Client: What is the starting design, and how does it sit on its target?

Consultant: It is a 65-residue minibinder for dTDP-4-dehydrorhamnose reductase from Bacillales, and the target sequence may cover just one domain. All structures and outcomes here are computed predictions, with nothing measured in the laboratory.

Client: The target sequence is: MKIVVTGANGQLGQELVRQLQQTNFELYSFTKSDLDITNESIVNEVITKIKPDIIINAAAYTKVDQAEIEEEIAYLVNAFGQRSLAVAAEKVGAKICYISTDYVFDGNSTVPYREYDQTNPLGVYGKSKLVGEELTKSLCSRYFIVRTAWVYGEFGQNFVKTMLRLAKEKEEIGVVNDQIGSPTYTVDLAHFIIELVQTEKFGIYHATNSEACSWYEFAKAIFEESNIHVKVNPITTEQFPRPAARPKYSVLDNFSLKVNGFPMLRHWREALKEFLKTDFRI

The starting binder is: MKSSSVRLAERFVKYFEKNPDSTREDVRATIRIIIRFLRRNDGSEEFREEARQILDEFFRRRFNS

The predicted pose of the binder on its target:
Amino acid sequence: MKIVVTGANGQLGQELVRQLQQTNFELYSFTKSDLDITNESIVNEVITKIKPDIIINAAAYTKVDQAEIEEEIAYLVNAFGQRSLAVAAEKVGAKICYISTDYVFDGNSTVPYREYDQTNPLGVYGKSKLVGEELTKSLCSRYFIVRTAWVYGEFGQNFVKTMLRLAKEKEEIGVVNDQIGSPTYTVDLAHFIIELVQTEKFGIYHATNSEACSWYEFAKAIFEESNIHVKVNPITTEQFPRPAARPKYSVLDNFSLKVNGFPMLRHWREALKEFLKTDFRI
Amino acid sequence: MKSSSVRLAERFVKYFEKNPDSTREDVRATIRIIIRFLRRNDGSEEFREEARQILDEFFRRRFNS
Repeated sequence: MKIVVTGANGQLGQELVRQLQQTNFELYSFTKSDLDITNESIVNEVITKIKPDIIINAAAYTKVDQAEIEEEIAYLVNAFGQRSLAVAAEKVGAKICYISTDYVFDGNSTVPYREYDQTNPLGVYGKSKLVGEELTKSLCSRYFIVRTAWVYGEFGQNFVKTMLRLAKEKEEIGVVNDQIGSPTYTVDLAHFIIELVQTEKFGIYHATNSEACSWYEFAKAIFEESNIHVKVNPITTEQFPRPAARPKYSVLDNFSLKVNGFPMLRHWREALKEFLKTDFRI
Repeated sequence: MKSSSVRLAERFVKYFEKNPDSTREDVRATIRIIIRFLRRNDGSEEFREEARQILDEFFRRRFNS
């Protein structure tokens, strides 16, 4: 089985490659510099030559706030780059997996969002990913769309590393307490994606670690599990304004996992405990 | 100041200008998807119509013969 991974040097991409290297799959991994997914001719050439069974697109523009001023790059990578891969996948009969986001929702719900709930992204990042979803669904018949949230892990930058770094510099830290979601560990997410793409159970999946918390609650858990003494002050969204609007509630319901017979991802705090025991760079 | 609908249409145009080998059918299919996306997502009818005109003008410019 031939698997292509794009965005192989990103946070999720590196974890996917690490886990796939422990399999018997024929892995083709591409960084952004190896394969520019916004160049349709090169994408077609590479995919036609390899004729993969599966394409996992982990290439994304993920700078949520910066997307508000770098809109062209966000759409180019997240929407039209994905289109290039979707068209190529359909031509060679490959399955395609697109990694999407909880930012496709506006955050006005009081209950977890199901895969079929109405989307309404607030910012450029969410909009660019939603356009990528629509292009995938319309241009490719054998697709998976995996929406996730609050991703962290060994590779790249993330909230957990930011909190640990700030605790070295400050005796107290303000963290928003009115934004509710579910943290997602890249090890668990990658494991699910690799299982999913081996099936014919196409469609949209919400995939996060189980249960929910605020960013404030997540920060407190990080410091408690690390035995770090720092004062964490709960603040509101209005007290920490950001260029891109953040949804107040973005908890994802994993309905598709359940109906398709996949196990739920473990409790977010259990995943956090495991991550904090690993040897990672801050 | 340009609307988000108009900006999406302009991003479409810039992408396909950089990818001249795309077929007439592929470009048309993508236009239909973008128009459908704009109808489903918030935006004024005026801004959606302006965006549609940008897409139509590009298609005509690229493939009209």

Consultant: Two binder helices lie against a mostly helical surface. The first places L8, F12 and Y15 around target F80, while R7, R11, K14 and K18 form salt bridges with target E71 and E72. The second lays I33 and F37 on a stretch from target L130 to L139. The loop between them hydrogen-bonds near target E40.

Client: What happens in the first trial, I34V?

Consultant: The calculation strongly disfavors it. In the binder's second helix, I34 rests against target F80, but valine, one carbon shorter, makes no lasting contact. Binder L8 also loses F80, so the extra carbon probably helps hold a shared hydrophobic cluster together.

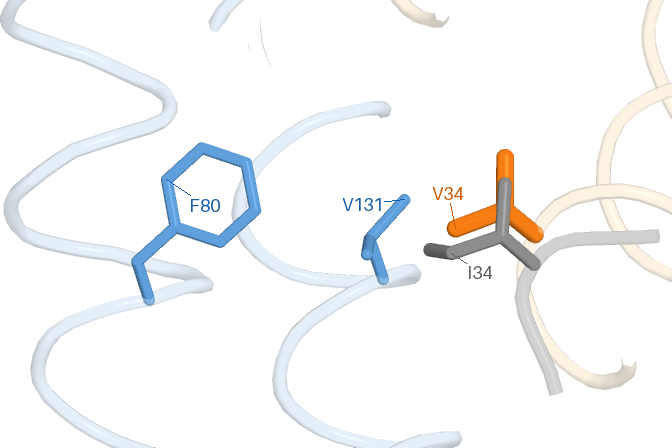
Close-up of I34V near target F80 and V131, with the old side chain gray, the new one orange and target residues blue. Dashes in these pictures mark polar contacts in a single prediction; the description keeps to bonds found in a majority of the models.

Client: And R36N, on the same helix?

Consultant: This design is less likely to bind, by the model. Arginine hydrogen-bonds to target S138, whereas asparagine finds no stable partner, presumably for lack of reach. The hydrogen bond from binder Y15 to target R83 also disappears.

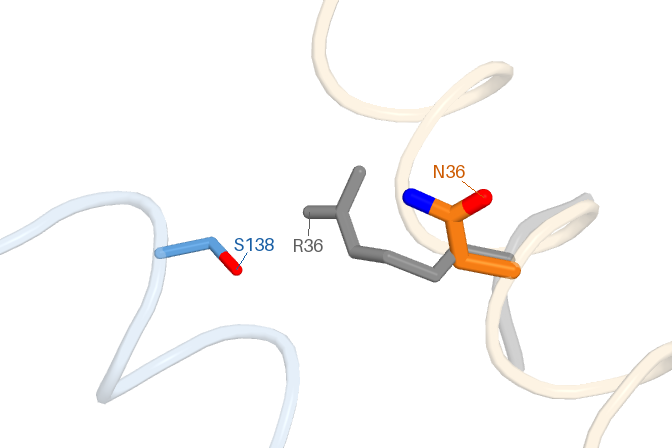
Close-up of R36N with target S138.

Client: How does D42Y fare?

Consultant: It is heavily disfavored by the calculation. The aspartate, in a binder loop, has no regular target contact, while tyrosine hydrogen-bonds to target Y75 and leans on K127. However, binder R7 and L8 lose their packing on target E71 and F80. The new contacts may come at the cost of the first helix's fit.

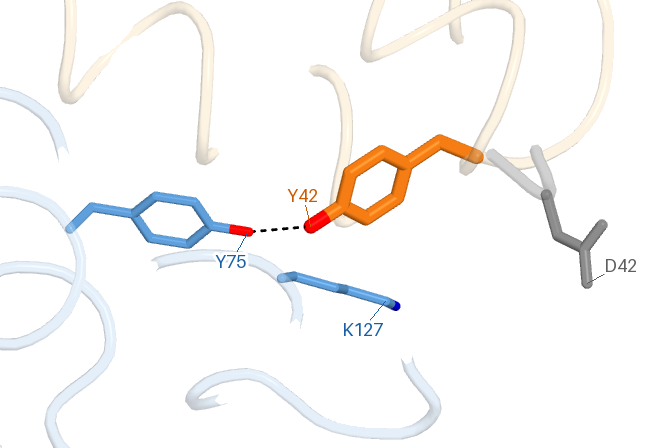
Close-up of D42Y with target Y75 and K127, the old binder laid onto the new pose.

Client: What about R7V, in the first helix?

Consultant: By the model, binding becomes much less likely. R7 lies against target E71 and pairs with its charge, whereas valine only touches E72. The salt bridges of binder R11 and K14 vanish too, suggesting that R7 helps align the helix along these acidic residues.

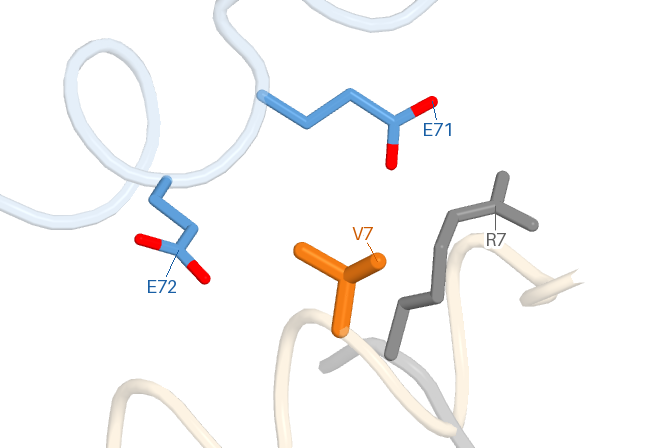
Close-up of R7V with target E71 and E72.

Client: What does T30W do?

Consultant: The calculation disfavors it by a wide margin. Threonine, in the second helix, hydrogen-bonds to target R83. With tryptophan the binder has no reliable predicted placement, so its contacts cannot be read. Crowding by the large ring is one possibility.

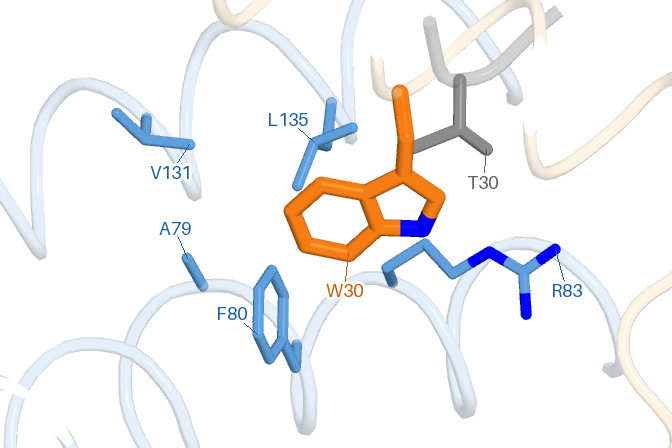
Close-up of T30W with target A79, F80, R83, V131 and L135.

Client: And T30V?

Consultant: This too is far less likely to bind, by the model, and the placement is again uncertain. Valine is about the size of threonine, so bulk cannot explain both results. Both substitutions remove the hydroxyl, which points to the hydrogen bond with target R83 as important.

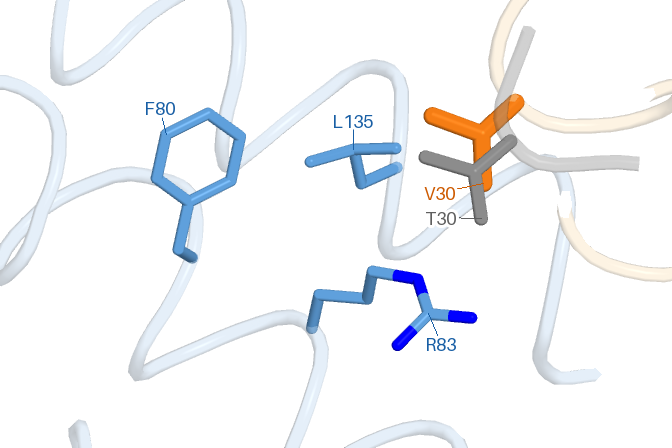
Close-up of T30V with target F80, R83 and L135.

Client: How does K18R compare?

Consultant: It is favored by the calculation and becomes the current lead. At the end of the first helix, lysine forms a salt bridge with target E72, while arginine here lies against L76. Its longer, flat-ended side chain may cover more surface while keeping a positive charge near the acidic patch.

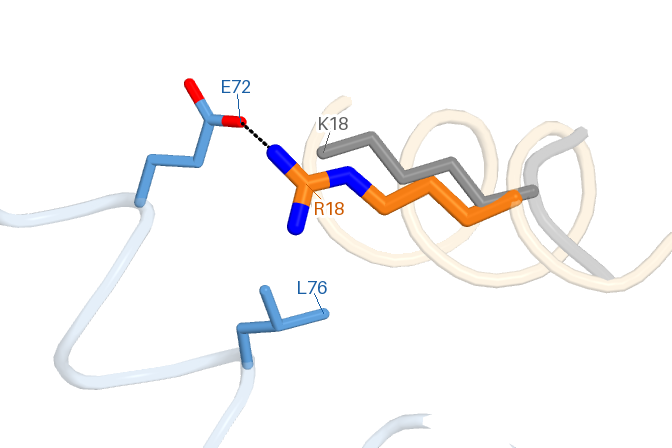
Close-up of K18R with target E72 and L76.

Client: With R18 carried forward, what comes of Y15F?

Consultant: The model makes it less likely to bind than the current lead. Y15, in the first helix, nestles against target L76, F80 and R83, and hydrogen-bonds to R83 and S84. Phenylalanine keeps L76 and F80 and touches T38, but has no hydroxyl. Losing those hydrogen bonds is the likely cost in this design.

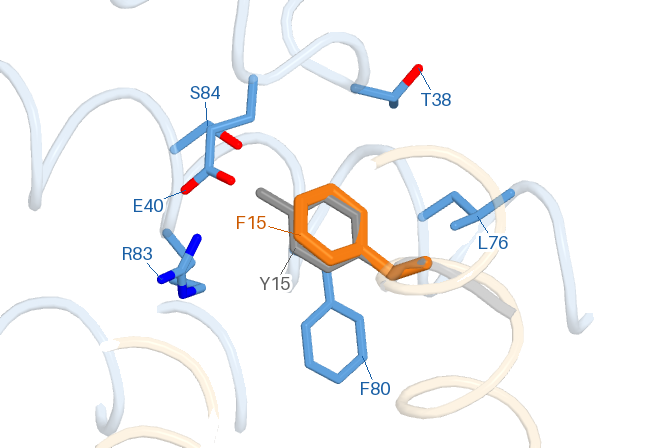
Close-up of Y15F with target T38, E40, L76, F80, R83 and S84.

Client: What is the result for A29K?

Consultant: It is strongly disfavored by the calculation. The alanine, in the second helix, makes no sustained target contact, and lysine reaches target L139. Meanwhile binder L8 loses target F80 and V131, and R7 no longer packs on E71. As with D42Y, a gain at the edge seems to disturb the fit elsewhere.

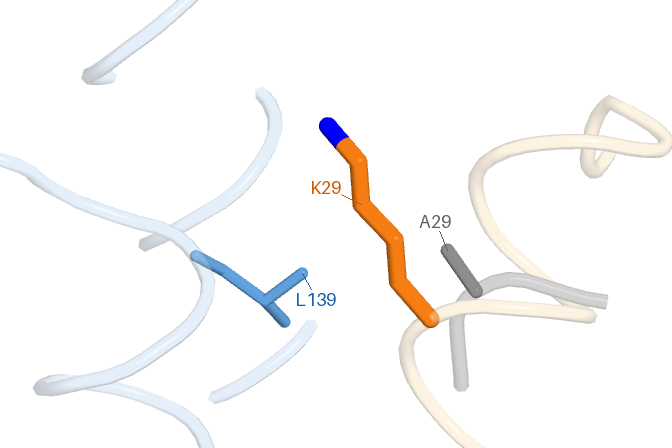
Close-up of A29K with target L139.

Client: And R11K?

Consultant: Binding is far less likely, by the model. R11, midway along the first helix, forms a salt bridge with target E71 and lies against E72 and Y75. Lysine moves the salt bridge to E72 and gives up Y75, while binder L8 loses target F80 and V131. Positive charge alone is apparently not enough here.

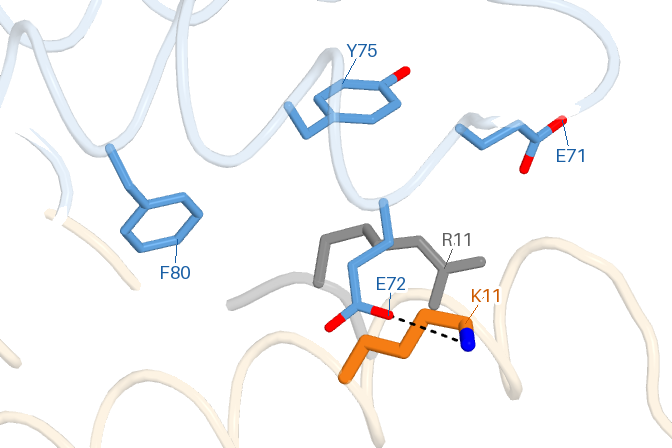
Close-up of R11K with target E71, E72, Y75 and F80.

Client: How does F37L turn out?

Consultant: The calculation disfavors it sharply. From the second helix, F37 covers target L130, V131 and E134. Leucine keeps V131 and E134 but misses L130, and binder L8 loses target F80. The broad aromatic ring probably fills this space better.

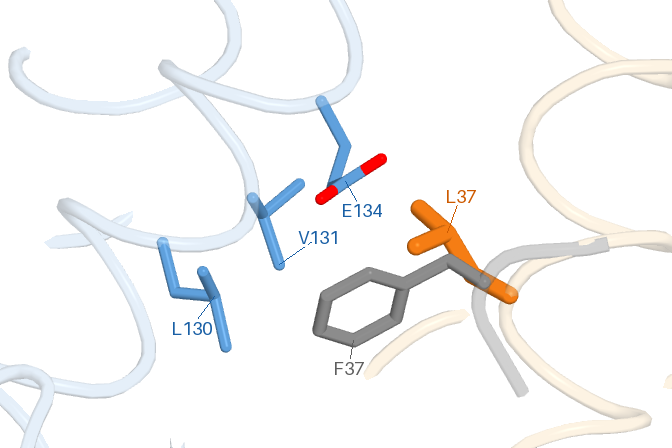
Close-up of F37L with target L130, V131 and E134.

Client: What about Y15V?

Consultant: It is much less likely to bind, by the model. Valine still touches target L76 and F80 but loses tyrosine's contacts with R83 and S84. Binder F16 and N19 now meet target F80 and L8 leaves it, suggesting a shifted helix. The setback exceeds that of Y15F, so the ring itself seems to matter.

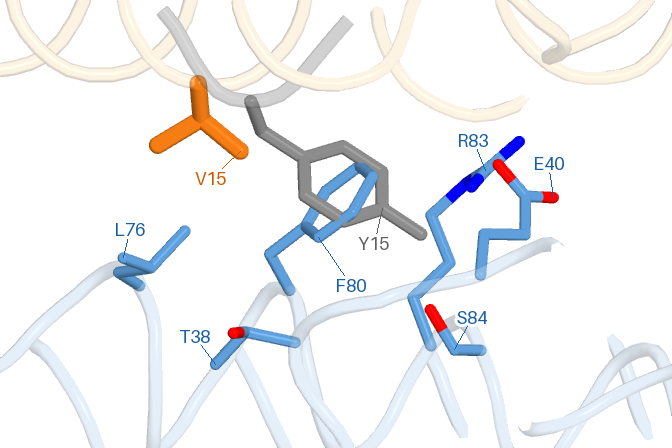
Close-up of Y15V with target T38, E40, L76, F80, R83 and S84.

Client: What does R11I give?

Consultant: The calculation favors it, and it joins R18 in the current lead. Isoleucine gives up arginine's salt bridge with target E71, yet packs against E71, E72 and Y75 and also reaches L76 and F80. Binder L8 loses target V131, and F37 loses E134. Taken with R11K, this suggests that position 11 benefits more from hydrophobic packing than from charge.

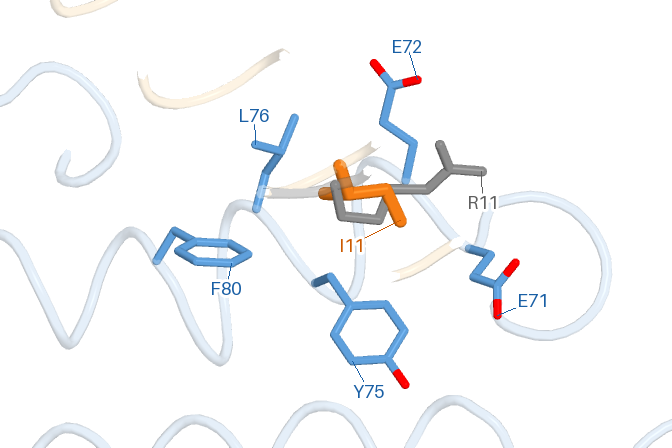
Close-up of R11I with target E71, E72, Y75, L76 and F80.

Client: And K14M, on that design?

Consultant: It is about as likely to bind, by the model, so the current lead keeps K14. Methionine preserves this first-helix position's packing on target E72 without the salt bridge. That charge pair appears dispensable here.

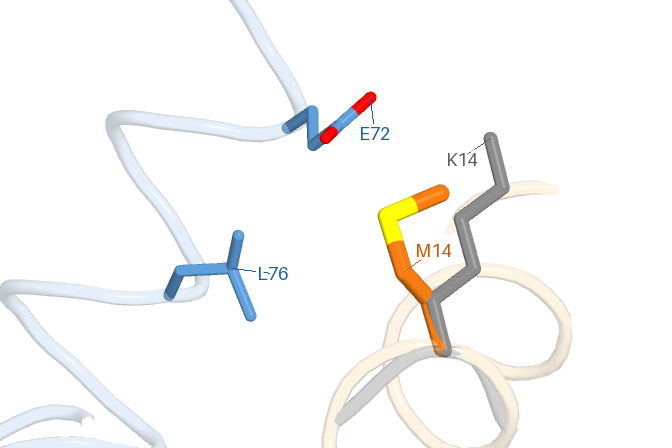
Close-up of K14M with target E72 and L76.

Client: What happens with I33H?

Consultant: It is markedly disfavored by the calculation, a large setback. I33, in the second helix, fits among target E134, L135, S138 and L139. Histidine contacts only S138, adding a hydrogen bond there, while binder R36 loses its own bond to S138 and Y15 loses target R83. A polar ring seems poorly suited to a patch lined by leucines.

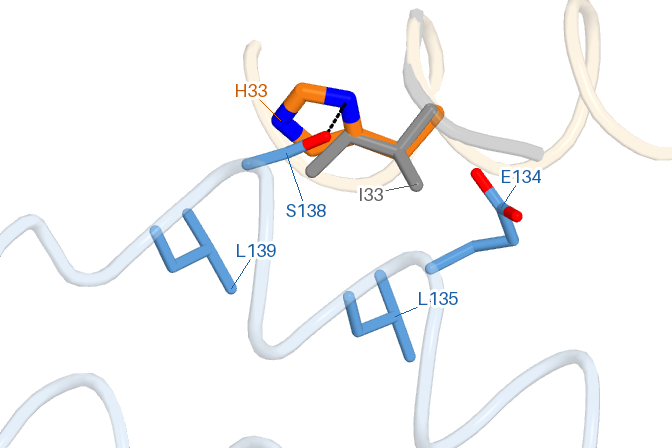
Close-up of I33H with target E134, L135, S138 and L139.

Client: How does Y15F fare now that I11 is present?

Consultant: This time it is neither favored nor disfavored by the calculation, and the current lead keeps Y15. Phenylalanine retains target T38, L76 and F80 and again loses R83 and S84. The packing of binder I11 on target L76 and F80 may make the hydroxyl less necessary, though the contacts do not establish that.

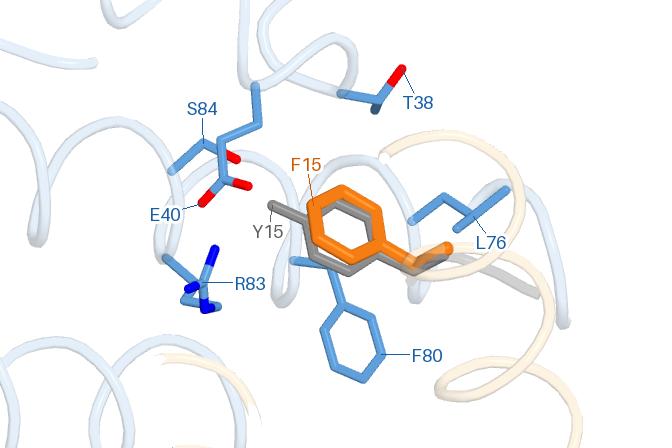
Close-up of Y15F in the I11 design, with target T38, E40, L76, F80, R83 and S84.

Client: And N64G?

Consultant: By the model, the likelihood of binding is essentially unchanged, and the current lead stands. Neither asparagine nor glycine holds a target contact from the binder's tail, which fits the lack of effect.

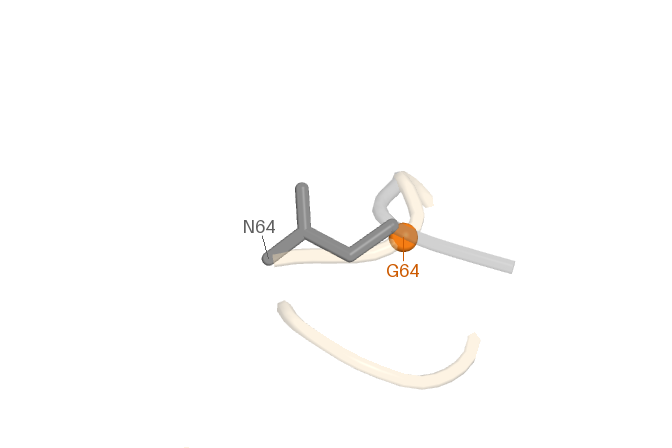
Close-up of N64G, with no target residue near enough to be drawn.

Client: Which design is best overall?

Consultant: The one carrying K18R and R11I is far more likely to bind than the start, by the model, and its interface is predicted with confidence. In this complex, R18 forms a salt bridge with target E72, so its contact with L76 may not explain its benefit.

Its sequence is: MKSSSVRLAEIFVKYFERNPDSTREDVRATIRIIIRFLRRNDGSEEFREEARQILDEFFRRRFNS

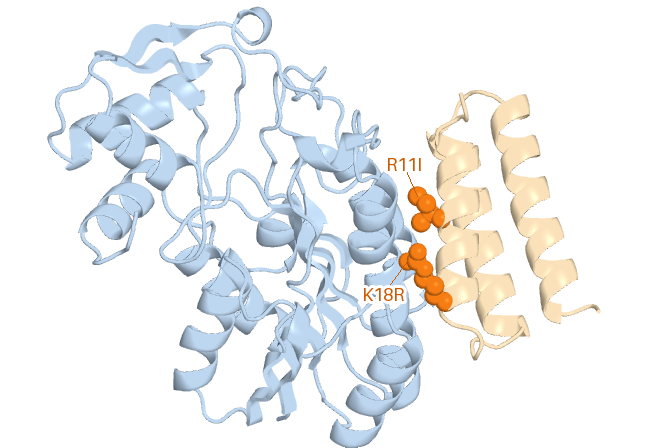
The whole final complex, with the target pale blue, the binder pale orange and the side chains that differ from the start as orange spheres.

Client: So what does this target want from a binder?

Consultant: The predictions favor close hydrophobic packing around target Y75, L76 and F80, supplied by binder L8, I11, F12 and I34, with an aromatic ring at position 15. Along target L130 to L139, they favor isoleucine at binder position 33 and phenylalanine at 37.

Around that core, they favor the small hydroxyl-bearing T30 for target R83, and arginines at binder positions 7, 18 and 36 for target E71, E72 and S138. The charge of binder K14 and the side chain of N64 appear optional, as does the hydroxyl of Y15 once I11 is present.

They disfavor shrinking the packing residues at binder positions 15, 34 and 37, placing lysine at 11 or histidine at 33, and adding larger side chains at 29 or 42, where new contacts accompany losses in the core.